Student: The site on this HigB family toxin, from a cyanobacterial type II toxin-antitoxin system, mixes greasy side chains with charges and exposed backbone. How can a nanobody cover the grease while satisfying the polar groups?

The target sequence, possibly a single domain: MELRRKAQLRKDAGKHGDTKKVIESWIEVIDNSDWNDITKVRETYPSADYVNGKTVFNIKGNSYRLITIIDYSLKLVVYVTFLTHADYDKYQF

The starting nanobody: DVQLQESGGGLVQAGGSLRLSCAASGSVSSFLIMGWWRQAPGKEREFVARINRKGKIYLADSVKGRFTISIDSAENTLALQMNRLKPEDTAVYYCFALDDDEYWGQGTQVTVSS

Tutor: We can take it change by change, numbering sequentially along each chain. All structures and binding effects here are computed predictions, not measurements.

Student: What does F96Y do? The binder's F96, in CDR3, rests against the target's I69.

Tutor: The predicted effect is positive, so this mutant becomes the running best. Y96 still meets I69. The binder's W37 gains a hydrogen bond to the target's N52 backbone while F47 loses one, and the binder's E102 settles against the target's V80. The added hydroxyl has no evident partner, so the benefit may come from a small repositioning.

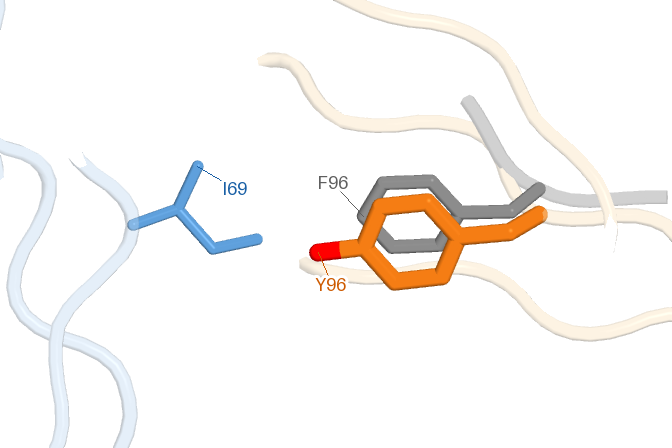
F96Y beside the target's I69, with the old side chain gray, the new one orange and target residues blue. In every panel, a dashed line is a polar contact in that particular model; the text follows the consensus of the predictions, so the two can differ.

Student: How about D100G? This CDR3 aspartate forms a salt bridge with the target's R4 and a backbone hydrogen bond to R5.

Tutor: It comes out far behind in the prediction, with no reliable pose. Glycine removes the charge facing R4 and probably loosens the loop.

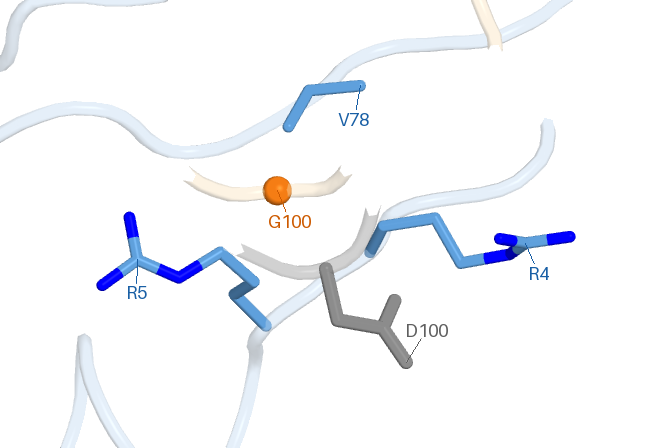
D100G near the target's R4, R5 and V78.

Student: And I33V, in CDR1? The isoleucine only grazes the target's I69 and D71.

Tutor: It is predicted to diminish binding greatly, and the complex becomes uncertain. Such faint contacts don't explain that; perhaps I33 supports neighbouring binder residues.

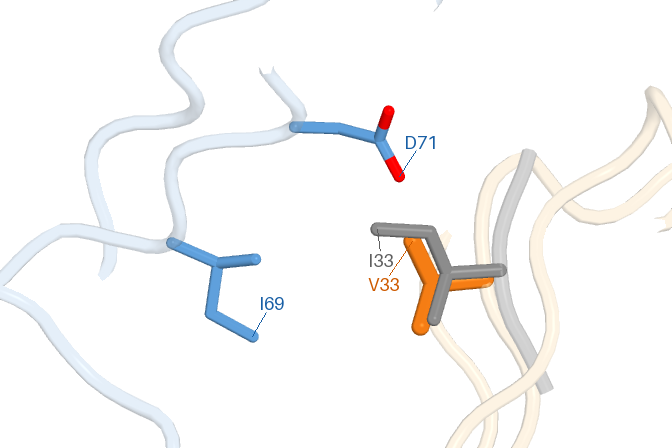
I33V with the target's I69 and D71.

Student: In CDR2, Y58 lies against the target's D71 and hydrogen-bonds to it. What happens with Y58L?

Tutor: This mutant comes out ahead in the prediction, and the running best is now F96Y+Y58L. L58 merely brushes the target's Y50. The binder's R50 loses its salt bridge to D71 but gains a hydrogen bond to the target's G53 backbone, and the binder's D100 closes against the target's R5. The smaller side chain may let the surfaces settle together differently.

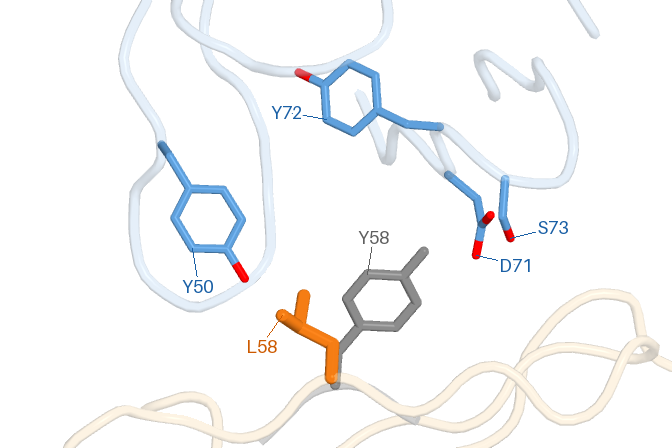
Y58L with the target's Y50, D71, Y72 and S73.

Student: What about E102L? This CDR3 glutamate pairs with the target's K54 and leans on V80.

Tutor: The predicted effect is strongly negative. L102 only skims the target's R5 and V80, and the binder's Y96 leaves I69, although I33 and W37 pick up packing elsewhere. Leucine cannot balance the lysine's charge, which probably matters more than adding grease near V80.

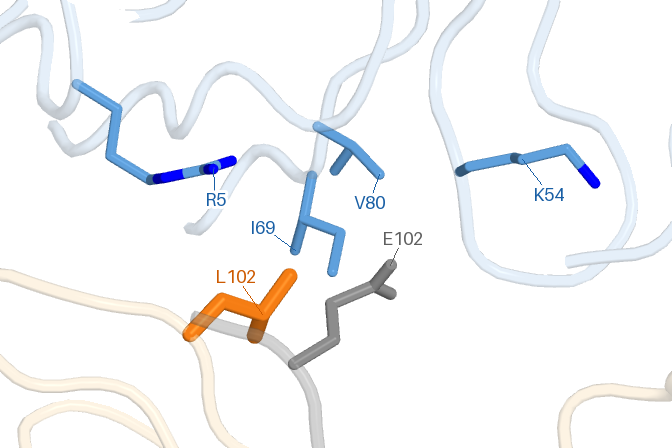
E102L with the target's R5, K54, I69 and V80.

Student: The binder's R50, in CDR2, hydrogen-bonds to the target's backbone at G53 and I70. How does R50V fare?

Tutor: It falls far behind in the prediction, with no dependable placement. Arginine can donate hydrogen bonds to backbone carbonyls at a distance, whereas valine's short side chain donates none, which is the likely trouble.

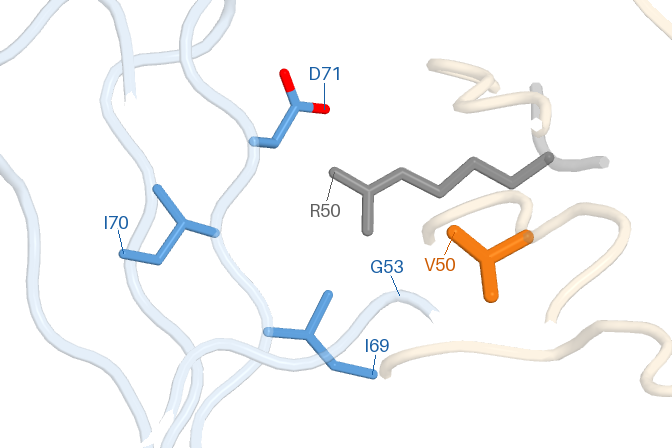
R50V with the target's G53, I69, I70 and D71.

Student: Does E102G behave differently from the leucine? It replaces the same glutamate touching the target's K54 and V80.

Tutor: It too is predicted to diminish binding sharply. No trustworthy pose emerges. Both bulky and minimal replacements suffer, which suggests the missing carboxylate is the shared cause.

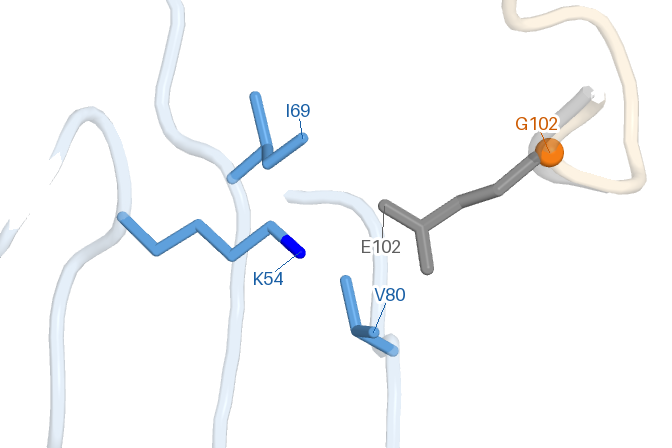
E102G laid onto the earlier design's pose, with the target's K54, I69 and V80.

Student: What does I33V do now that Y58L is present? I33 still sits at the fringe of the target's I69 and D71.

Tutor: Again the predicted effect is large and negative. This time there is a pose, in which V33 grazes only D71 and the binder's D100 loses its packing against the target's R5. The extra methyl group seems to matter in both backgrounds, perhaps indirectly.

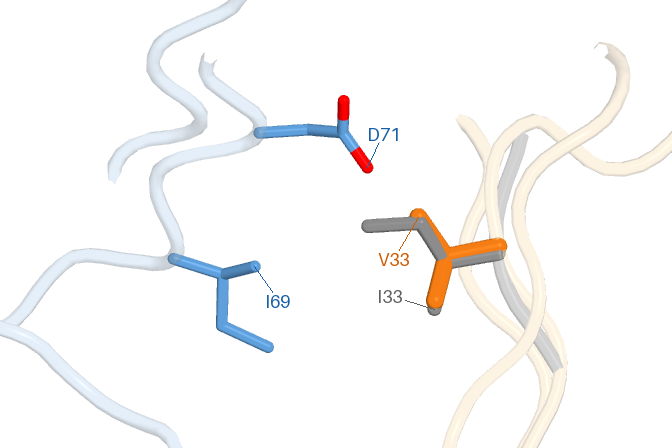
I33V in the presence of Y58L, with the target's I69 and D71.

Student: Next door in CDR1, L32 touches the target's L76. What comes of L32W?

Tutor: It is predicted to boost binding, making F96Y+Y58L+L32W the running best. W32 covers both L74 and L76 on the target, and its broad ring plausibly buries more of that greasy patch. The binder's R50 also regains its salt bridge with D71, D100 packs against the target's R4, and the binder's R53 no longer crowds that like-charged arginine.

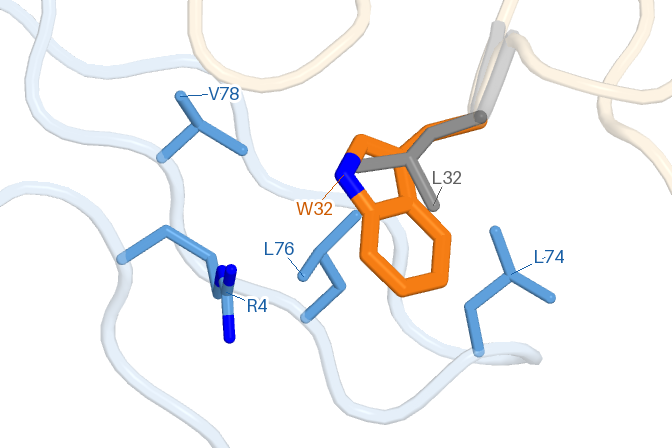
L32W with the target's R4, L74, L76 and V78.

Student: And D100H? The binder's aspartate now nestles against the target's R4 and R5, keeping its salt bridge and backbone hydrogen bond.

Tutor: The prediction puts it far behind. H100 retains the backbone bond to R5 but loses the salt bridge, and several contacts elsewhere slip, including the binder's W32 with the target's L74. Taken with the glycine, this suggests that negative charge is what suits the position.

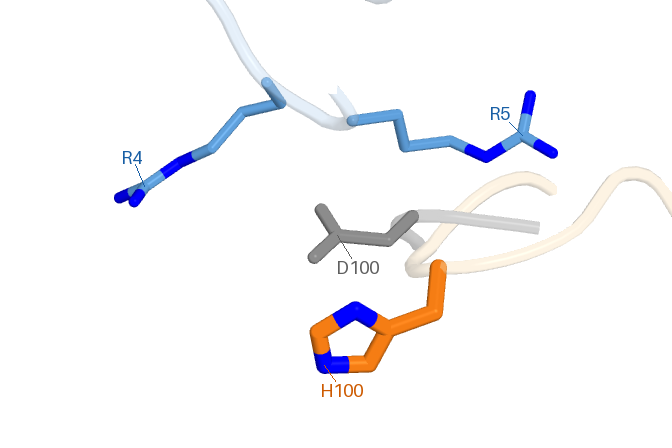
D100H with the target's R4 and R5.

Student: The binder has its own K54, in CDR2, lying against the target's L74. What about K54T?

Tutor: The predicted effect is roughly neutral, and the running best stays. T54 hardly reaches L74, and the binder's W32 loses touch with it too. Evidently some packing on that leucine can go at little cost.

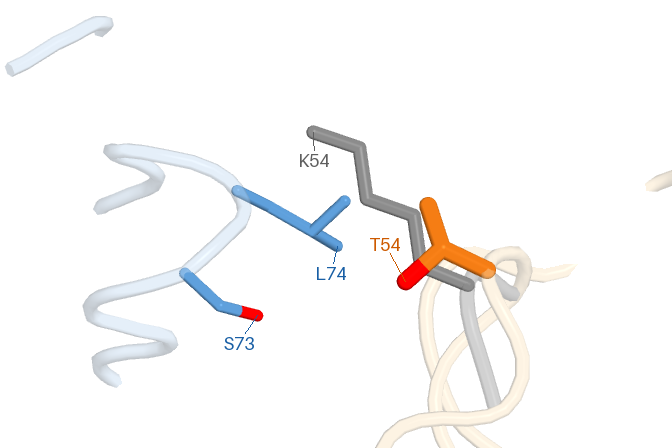
The binder's K54T with the target's S73 and L74.

Student: How about N52V in the binder's CDR2? The asparagine hydrogen-bonds to the target's D71 and S73 and contacts D71 and L74.

Tutor: It is predicted to diminish binding, plainly though not drastically. V52 meets the target's L76 instead, while the binder's W32 shifts from both leucines to the target's R5. Valine cannot make the amide's hydrogen bonds, which may have held these loops in register.

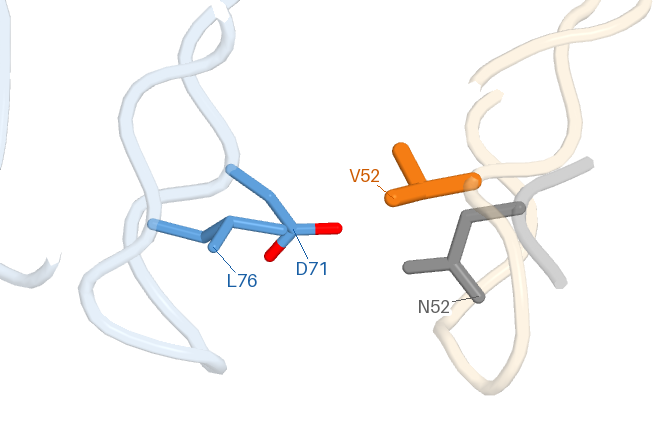
The binder's N52V, with the old binder laid onto the new pose beside the target's D71 and L76.

Student: What of R50I? The binder's arginine now bonds to the target's G53 and I70 backbone and pairs with D71.

Tutor: The predicted effect is heavily negative, leaving no credible pose. Isoleucine is larger than valine but equally nonpolar, so greasy bulk apparently cannot replace arginine's reach and hydrogen bonding.

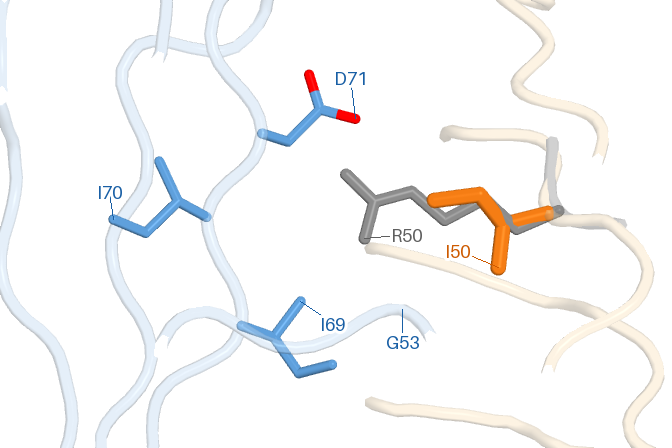
R50I laid onto the earlier design's pose, with the target's G53, I69, I70 and D71.

Student: In CDR3, L98 sits against the target's I69 and V78. What does L98P do?

Tutor: That mutant comes out far behind in the prediction. P98 keeps I69 but loses V78. The binder's D100 stops packing against the target's R4 and R5, and R50 loses its salt bridge. Proline is shorter and constrains the backbone, so it probably distorts the loop as well as uncovering V78.

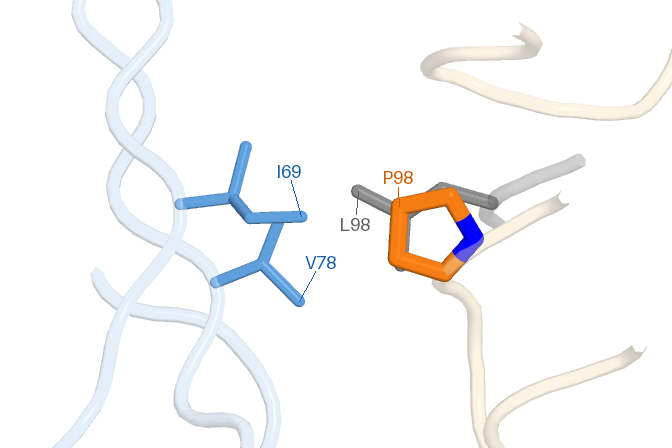
L98P with the target's I69 and V78.

Student: And K56E, in CDR2? This lysine scarcely contacts the target's S73.

Tutor: It comes out about level in the prediction and is not carried forward. E56 hydrogen-bonds to S73, and the binder's K54 bonds to that serine's backbone, but the new carboxylate sits near the target's D71. Attraction and repulsion may cancel.

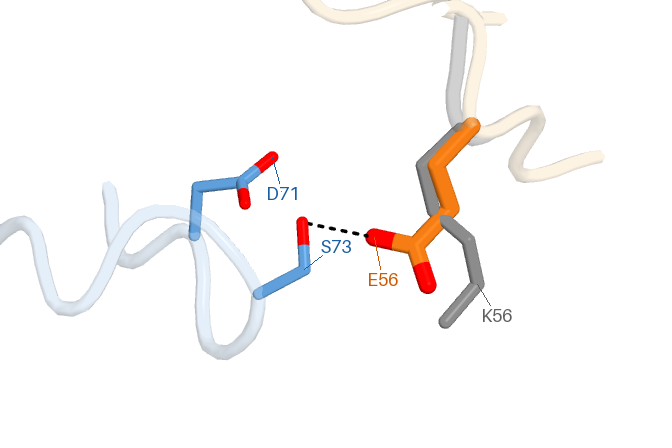
K56E with the target's D71 and S73.

Student: What happens with E102R, at the binder's glutamate that pairs with the target's K54 and rests on V80?

Tutor: A large negative effect is predicted, and the pose is unresolved. Arginine would set positive charge against a lysine. Since the uncharged replacements also suffer, losing the acid may be enough to explain it.

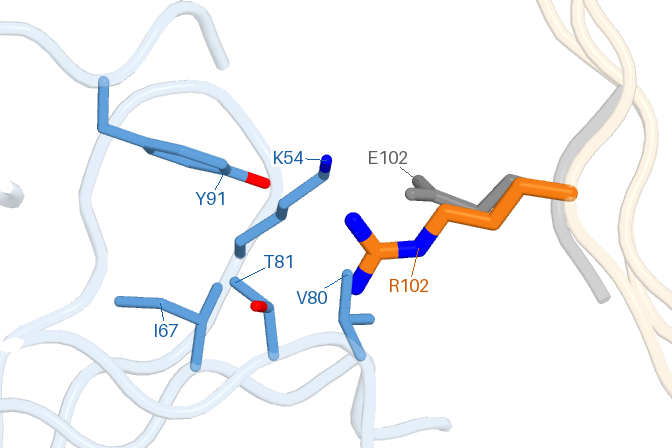
E102R laid onto the earlier design's pose, with the target's K54, I67, V80, T81 and Y91.

Student: So which design is best overall?

Tutor: F96Y+Y58L+L32W, which comes out far ahead of the start in the prediction and has a confidently modelled interface.

Its sequence is: DVQLQESGGGLVQAGGSLRLSCAASGSVSSFWIMGWWRQAPGKEREFVARINRKGKILLADSVKGRFTISIDSAENTLALQMNRLKPEDTAVYYCYALDDDEYWGQGTQVTVSS

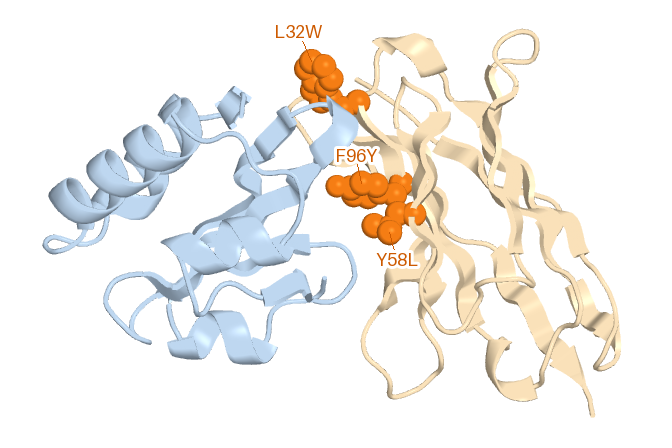
The final complex, with the target pale blue, the binder pale orange and side chains that differ from the start as orange spheres.

Student: What does this target want from a binder?

Tutor: The predictions favor greasy cover with precisely placed polar partners. On the binder, that means a broad aromatic at 32 over the target's L74 and L76, leucine at 98 against I69 and V78, and isoleucine kept at 33. Tyrosine at 96 and leucine at 58 also help, perhaps by adjusting the fit.

For the polar groups, they favor acids at binder positions 100 and 102, facing the target's R4 and K54. Arginine at binder position 50 reaches the target's G53 and I70 backbone and D71, while asparagine at 52 bonds to D71 and S73. The binder's framework also meets the target's N52, G53, Q92 and F93, though changes there are untested.

Binder positions 54 and 56 look tolerant, on one mutant each. The predictions argue against removing either acid, making 50 or 52 nonpolar, shortening 33, or putting proline at 98.